# Side-chain swaps in an antibody Fv against a CENP-V/GFA domain protein

The target, a CENP-V/GFA domain-containing protein from Sphingomonadales: MTSRIAHCHCRQLQITTSGEPYAVVMCHCRGCQQRTGAPFGVGAYFKLSDYKIAGKSNPYVRTGASGSPFENRFCPDCGTTVYWLTPFHPDGIGIATGCFEGDDLPAPSRSVWESERHQWVDVPAKDRWLEGRGGAKVAE

The starting Fv: VH: QVQLVQSGAEVKKPGSSVKVSCKASGYTFTDSMMHWVRQAPGQGLEWIGVISPSLDDTAYNQKFKGRATITADKSTSTAYMELSSLRSEDTAVYYCARATWIIADFALVTDVWGQGTLVTVSS VL: QIQLTQSPSSLSASVGDRVTITCSASSSVERLYWYQQKPGKAPKAWIYKASNLESGVPSRFSGSGSGTDYTLTISSLQPEDFATYYCQQRYHPRLTFGGGTKVEIK

Predicted starting complex, target first:
């Protein structure tokens, strides 16, 4: 069984995971761009039995592009946003893939909010959406 | 109207097991997590664990890991909590509680509770 | 794991009194909730996110606080307010409850 660790810059906030994420999602919305300081964000989603969180986090709640909340959890000491809660994944958490040690996470299977995608960003996922899931799809 | 209706009171011997049911109605069962919480007589509330019916997945208070088993039956919209190796200190009222998002206020709340199930463990 | 300490553990007050209940956390929390429980009944959600009243909660109730220190206040105690009040925080997915404050009407 695969074991991984995600953490903030200072390592005070850590998440140990077991097994594979049940979803890896690439998001191009402005909120994810602002969260990462990059033209997109990537989250790996884990169910309740597959993670343990240690350390302190502070919340920052934003309204996602669909109107639903995202509660980002960041390290109060170094500022890194490591994980978040969202109604889109009510039974799990999203973990920022850039916070994981190593490079063995699965590639994104879904890409959302491509209406905000920077033209030079290539998308490796086949399940592609202009907006949130259930909205308009990217034309082939 | 959202309701959680629990099974009736139980009297058990030390060393045995109990399985409490919690039938949900008035909402889509797989849209919400279900918590289990207990309260010993004259005492406060103690979290046992939670199930995600949509993912068929659980997390437990470490105190109960190995003794508590939380399950769900999606076809009947019913959650279950089984506690094994019962002791007298497990005498308590056991509650199920639904967790849901209050979207407008960005809050995840245990908003609906079952009526409680008294489990008495006596020799 | 965060521990919540409520004080007082019980109090007696007269109808019309201002009542204040405190909840202190062992470390900073941002998501504090309050529940009301009457004898023989399940807890009811009462205040969420420290200061937001649940639907149907009378305006004489208020909540405040941040960081480690939170309060629930009843501005003018009524007979129907006798109950035990619990604070609770969520460190997803875990719920942690305070020990409770029993409010009795004199």
């Amino acid at each position: 069984m695969t074991s991984r660790i995600a953490h903030c810059h200072c390592r005070q906030l850590q998440i140990t995971t077991s097994g594979e994420p049940y979803a890896v999602v690439m998001c191009h919305c402005r909120g994810c761009q602002q969260r990462t300081g990059a033209p997109f964000g990537v989250g790996a989603y884990f169910k309740l039995s597959d993670y343990k969180i240690a350390g302190k986090s502070n919340p920052y709640v934003r309204t996602g592009a669909s109107g639903s909340p995202f509660e980002n959890r960041f390290c109060p000491d170094c500022g890194t946003t490591v994980y978040w809660l969202t109604p889109f994944h009510p039974d799990g958490i999203g973990i920022a893939t850039g916070c994981f040690e190593g490079d063995d996470l699965p590639a994104p299977s879904r890409s959302v909010w491509e209406s905000e995608r920077h033209q030079w960003v290539d998308v490796p996922a086949k399940d592609r959406w202009l907006e949130g899931r259930g909205g308009a799809k990217v034309a082939e | 109207q959202v309701q959680l209706v629990q099974s009736g009171a139980e009297v058990k011997k030390p060393g045995s097991s109990v399985k409490v049911s919690c039938k949900a109605s008035g909402y889509t069962f797989t849209d919400s997590m279900m918590h289990w919480v207990r309260q010993a007589p004259g005492q406060g509330l103690e979290w046992i664990g939670v199930i995600s019916p949509s993912l068929d997945d659980t997390a437990y208070n470490q105190k109960f890991k190995g003794r508590a088993t939380i399950t769900a039956d999606k076809s009947t919209s019913t959650a279950y909590m089984e506690l094994s190796s019962l002791r007298s200190e497990d005498t308590a009222v056991y509650y199920c509680a639904r967790a849901t998002w209050i979207i407008a206020d960005f809050a995840l709340v245990t908003d609906v509770w079952g009526q409680g199930t008294l489990v008495t463990v006596s020799s | 794991q965060i521990q919540l300490t409520q004080s007082p553990s019980s109090l007696s007050a007269s109808v019309g009194d201002r009542v204040t209940i405190t909840c202190s956390a062992s470390s900073s929390v941002e998501r504090l909730y309050w529940y009301q429980q009457k004898p023989g009944k399940a807890p009811k959600a009462w205040i969420y996110k420290a200061s937001n009243l649940e639907s149907g909660v009378p305006s004489r109730f208020s909540g405040s606080g941040s960081g480690t220190d939170y309060t629930l206040t009843i501005s003018s105690l009524q007979p129907e307010d006798f109950a035990t009040y619990y604070c609770q925080q969520r460190y997803h997915p875990r719920l942690t409850f305070g020990g409770g404050t029993k409010v009795e009407i004199k």

The site spans a set of target strands, bearing Tyr51, Val61, Glu71, Arg73 and Leu85, and a short helix at Leu48 and Ser49. Target loops add Pro69, Pro87, Pro90 and Asp91. Antibody residues are marked VH or VL and numbered sequentially along each chain. All structures and outcomes come from comparing computed models of the interface, and none is measured.

## 1. VH A59G

This CDR-H2 swap is predicted to impair binding. VH Ala59 only grazes target Leu48, yet with glycine the model cannot place the antibody reliably. So small a contact hardly explains the result, though added backbone flexibility may contribute.

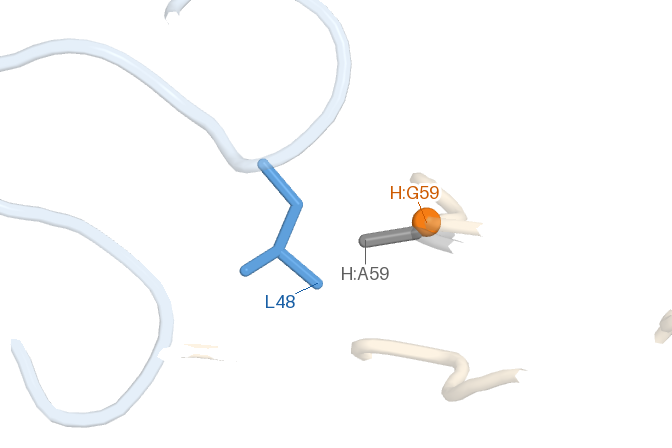
VH A59G beside target Leu48, with the old side chain in gray, the new one in orange and target residues in blue. These views use one predicted model apiece and draw its polar contacts as dashes; the text goes by what most predictions agree on, which may be fewer bonds.

## 2. VH F106Y

Tyrosine at this CDR-H3 position comes out behind the starting design in the prediction. VH Phe106 rests against target Val61 and Pro69, whereas the variant has no dependable placement. The added hydroxyl may be too bulky or too polar for this nonpolar patch.

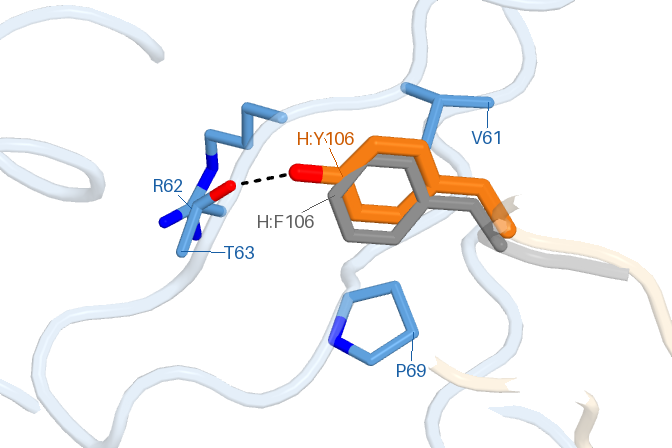
VH F106Y with target Val61, Arg62, Thr63 and Pro69.

## 3. VH S32R + D57E

The pair is computed to be unfavorable. VH Ser32, in CDR-H1, has no steady target contact. VH Asp57, in CDR-H2, lies against target Lys47 and hydrogen-bonds to the backbone of Leu48 and Ser49 and to the Ser49 hydroxyl. Aspartate suits such helix ends, and the longer glutamate might overshoot. However, the variant's geometry is uncertain, and either swap could be responsible.

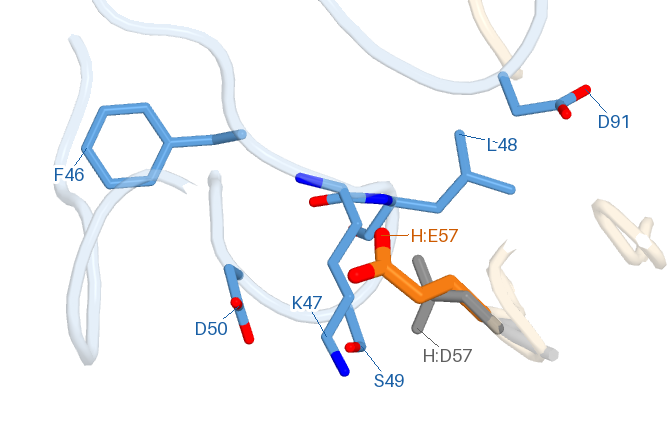
VH D57E, laid onto the earlier design's pose, near target Lys47, Leu48, Ser49 and Asp50.

## 4. VH D57M + W101K

By the model, this variant is less likely to bind than the start. Methionine cannot reproduce the hydrogen bonds of VH Asp57. In CDR-H3, lysine replaces the broad ring that VH Trp101 spreads over target Pro69, Leu85, Thr86 and Pro87. No convincing complex emerges, and the two effects cannot be separated.

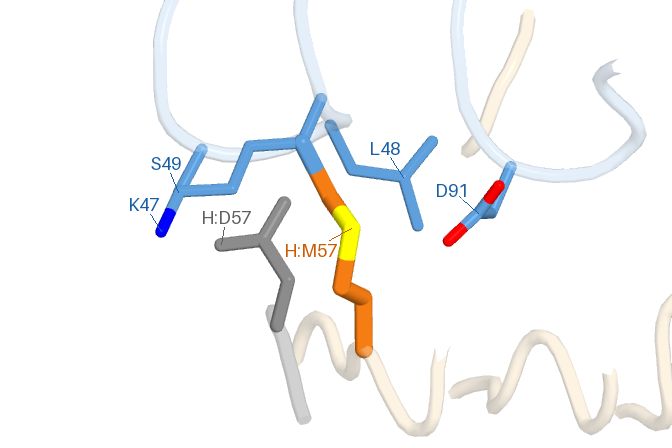
VH D57M with target Lys47, Leu48, Ser49 and Asp91.

## 5. VH I103D

Aspartate here in CDR-H3 is predicted to impair binding, so the start remains the best design so far. VH Ile103 touches target Pro69 and Pro87, while the variant's contacts cannot be assigned with confidence. A carboxylate would probably pay to shed water against proline rings, which offer no hydrogen-bond donor in return.

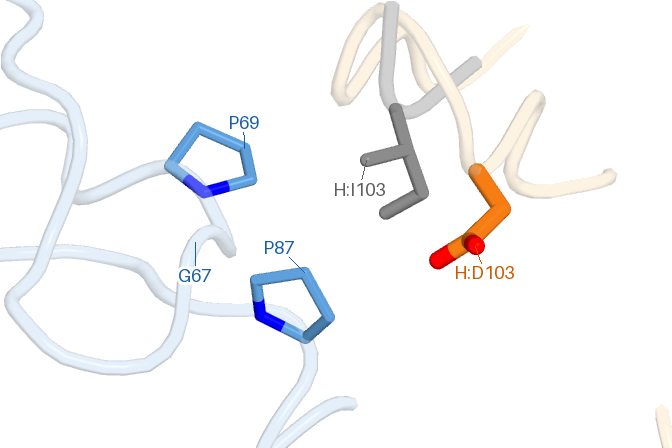
VH I103D with target Gly67, Pro69 and Pro87.

## 6. VH L55R + A59R

These CDR-H2 swaps are predicted to improve binding, and both are carried forward. VH Leu55 simply leans on target Asp91, whereas Arg55 forms a salt bridge with it and reaches target Tyr22. VH Arg59 hydrogen-bonds to the backbone of target Leu48 and Tyr51.

Elsewhere, VH Val50 meets target Leu48, and VL Arg90 pairs with target Glu71 while nearing the like-charged target Arg73. Complementing the charge of Asp91 is a plausible benefit, but this variant isolates neither swap.

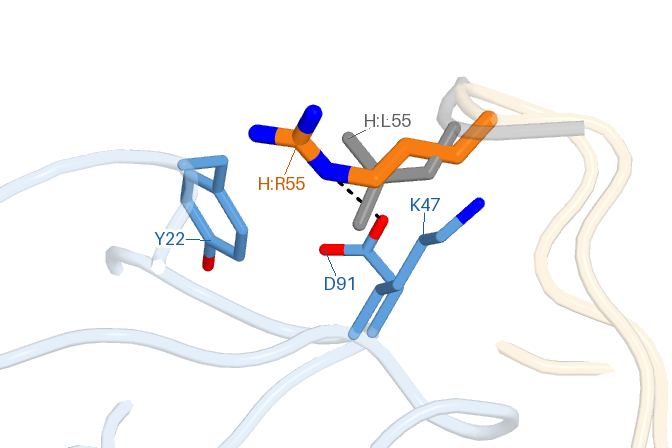
VH L55R with target Tyr22, Lys47 and Asp91.

## 7. VH R55Y

This variant comes out far behind variant 6 in the prediction. Tyrosine cannot keep the salt bridge from VH Arg55 to target Asp91, and the model settles on no clear arrangement. Since neutral leucine does allow a defined complex at the start, the rigid ring may fit poorly as well as lacking charge.

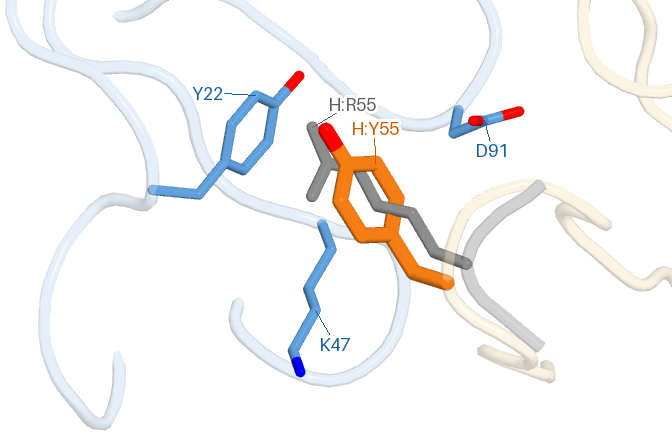
VH R55Y beside target Tyr22, Lys47 and Asp91.

## 8. VH D57L

Leucine is computed to be strongly unfavorable, and variant 6 stays the best design so far. Although branched like aspartate, leucine cannot accept hydrogen bonds from target Leu48 and Ser49, and the docking becomes unreliable. With VH Asp57 changed alone, the result suggests that its polar grip on the helix matters more than its shape.

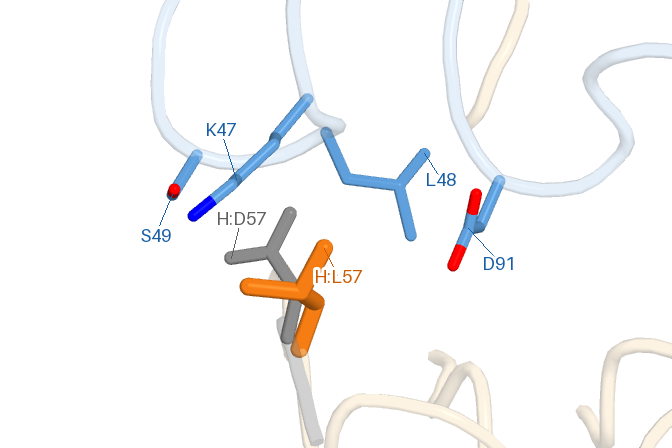
VH D57L with target Lys47, Leu48, Ser49 and Asp91.

## 9. VH F106V + VL R31Y

This combination is more likely to bind, by the model, and becomes the best design so far. VH Val106 keeps the contacts with target Val61 and Pro69 and adds Phe70. In CDR-L1, VL Arg31 forms a salt bridge with target Glu71 but sits near the positive target Arg73. VL Tyr31 gives up both charge interactions while still touching target Pro59 and Glu71.

VH Arg55 also reaches target Lys47, and VL Glu30 comes near the like-charged target Glu71. A closer fit by valine, relief of repulsion at Arg73, or both could explain the gain.

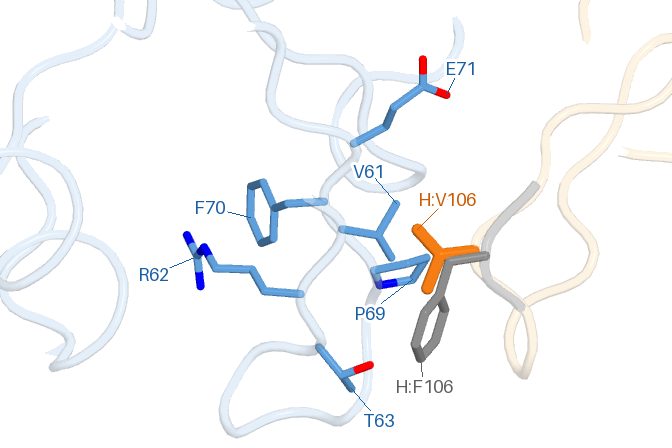
VH F106V with target Val61, Thr63, Pro69 and Phe70.

## 10. VL P93Y

This CDR-L3 swap comes out ahead of variant 9 in the prediction and is kept. VL Pro93 touches only target Leu48. Tyrosine retains that contact, extends to target Leu85, Asp91 and Gly92, and hydrogen-bonds to the backbone of Pro90 and Gly92. It appears to fill space between the helix and the loop that proline cannot reach.

VH Trp101 also gains a backbone hydrogen bond to target Pro90, and VH Arg59 settles against target Tyr51, while VH Val50, Arg55 and Asp57 lose some packing.

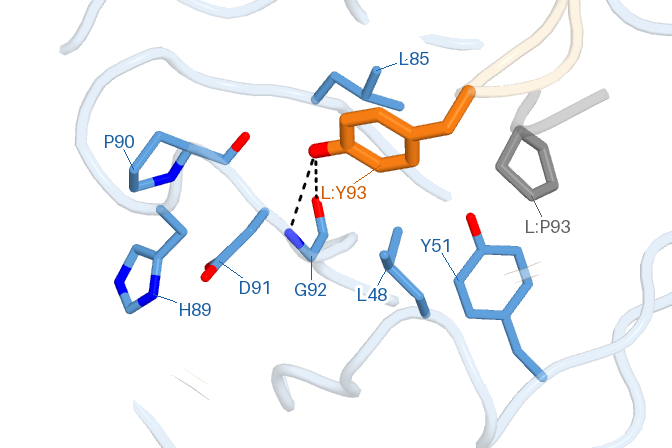
VL P93Y among target Leu48, Leu85, Pro90, Asp91 and Gly92.

## 11. VH W101V

Valine is predicted to impair binding severely relative to variant 10. VH Trp101 covers target Leu85, Thr86, Pro87 and Pro90 and hydrogen-bonds to the Pro90 backbone. Without it, the model finds no trustworthy orientation. Valine is probably too small to span this surface, and its side chain has no hydrogen-bond donor.

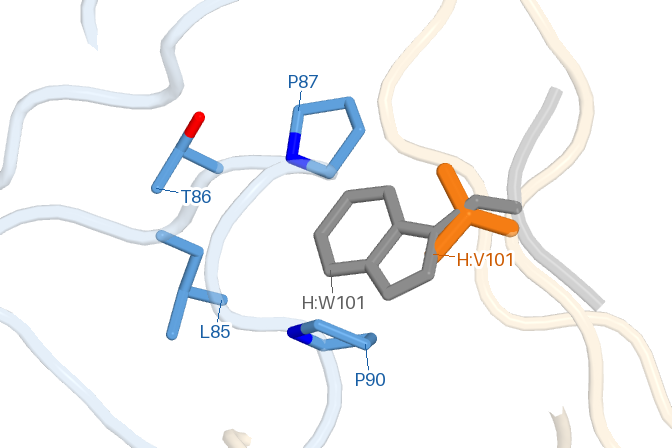
VH W101V with target Leu85, Thr86, Pro87 and Pro90.

## 12. VL Y31H

Histidine comes out about level in the prediction, so tyrosine stays. In variant 10, VL Tyr31 touches target Val61 and Glu71, whereas histidine keeps only Glu71. The contact with Val61 from this position therefore seems dispensable.

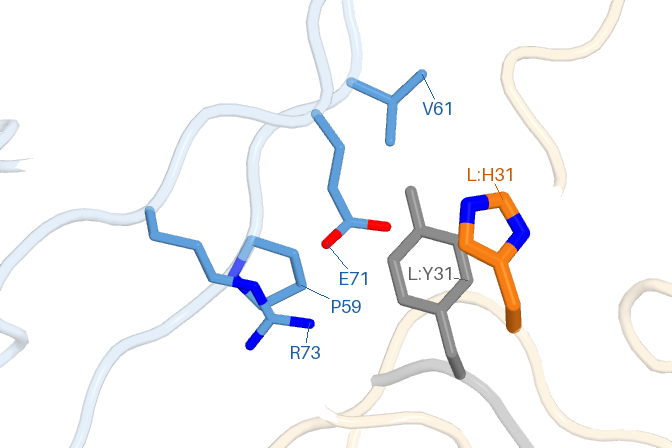
VL Y31H with target Pro59, Val61, Glu71 and Arg73.

## 13. VL Y93L

By the model, this variant is much less likely to bind than variant 10. Like proline, leucine reaches only target Leu48, losing tyrosine's wider contacts and its hydrogen bonds to target Pro90 and Gly92. VH Trp101 also lets go of Pro90.

VH Met33 shifts from target Asp91 to Pro90, and VL Tyr31 gains a hydrogen bond to target Glu71, but these changes do not compensate. VL position 93 apparently needs reach and a polar tip beyond mere hydrophobicity.

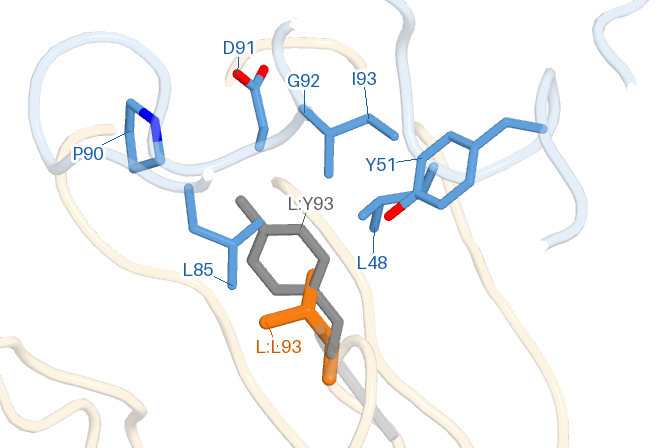
VL Y93L among target Leu48, Leu85, Pro90, Asp91 and Gly92.

## 14. VH R59A

The return to alanine is computed to be favorable against variant 10 and is kept. VH Arg59 lies against target Tyr51 and hydrogen-bonds to the backbone of Leu48 and Tyr51, whereas alanine merely brushes Leu48. The contacts do not explain the gain, although desolvating and ordering arginine may cost more than its bonds repay. The result hints that VH L55R drives the gain in variant 6, but the surrounding sequence now differs.

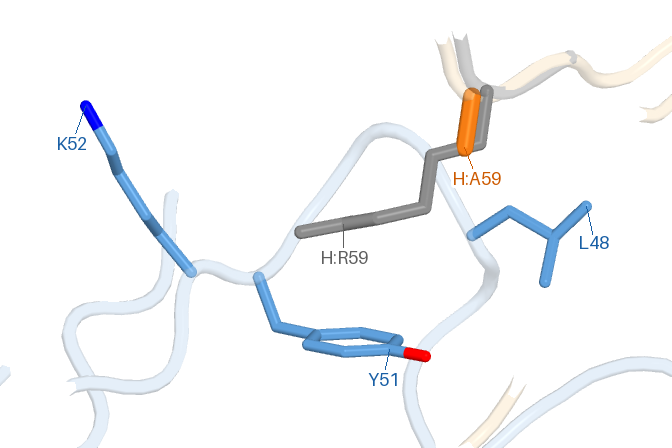
VH R59A with target Leu48, Tyr51 and Lys52.

## The resulting design

Variant 14 is the best overall and comes out far ahead of the start in the prediction, with a confidently modelled interface. It carries VH L55R + F106V and VL R31Y + P93Y.

Its sequence: VH: QVQLVQSGAEVKKPGSSVKVSCKASGYTFTDSMMHWVRQAPGQGLEWIGVISPSRDDTAYNQKFKGRATITADKSTSTAYMELSSLRSEDTAVYYCARATWIIADVALVTDVWGQGTLVTVSS VL: QIQLTQSPSSLSASVGDRVTITCSASSSVEYLYWYQQKPGKAPKAWIYKASNLESGVPSRFSGSGSGTDYTLTISSLQPEDFATYYCQQRYHYRLTFGGGTKVEIK

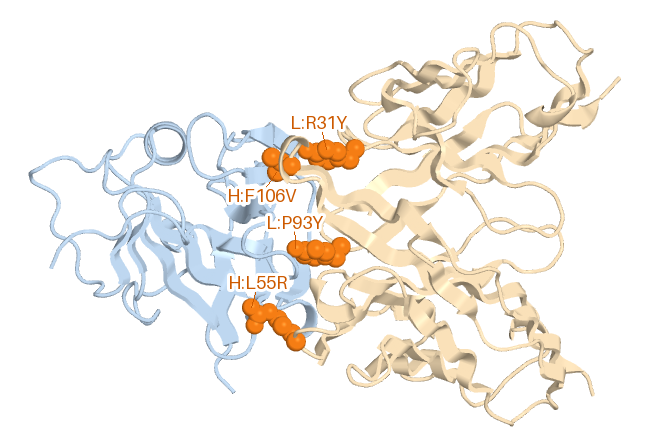
The whole final complex, with the target in pale blue, the binder in pale orange and side chains that differ from the start as orange spheres.

## What this target wants from a binder

The predictions favor an interface resting on VH positions 55, 57 and 101 and VL position 93. VH Asp57 supplies a short hydrogen-bond acceptor to the target helix at Leu48 and Ser49, and VH Arg55 offers a flexible positive partner to target Asp91. VH Trp101 and VL Tyr93 bring large aromatic rings that cover target Leu85 and hydrogen-bond to the loop backbone around Pro90.

Near target Val61, Pro69 and Pro87, the models favor nonpolar side chains such as VH Ile103 and Val106. Tyrosine and histidine serve about equally at VL 31, although the benefit of replacing arginine there is not separated from that of VH Val106. At VH 59, alanine is preferred to both glycine and arginine, so extra hydrogen bonds are no guarantee of improvement.

The predictions argue against a hydrophobic residue at VH 57, tyrosine at VH 55 or 106, an acid at VH 103, and smaller aliphatic replacements for the rings at VH 101 and VL 93.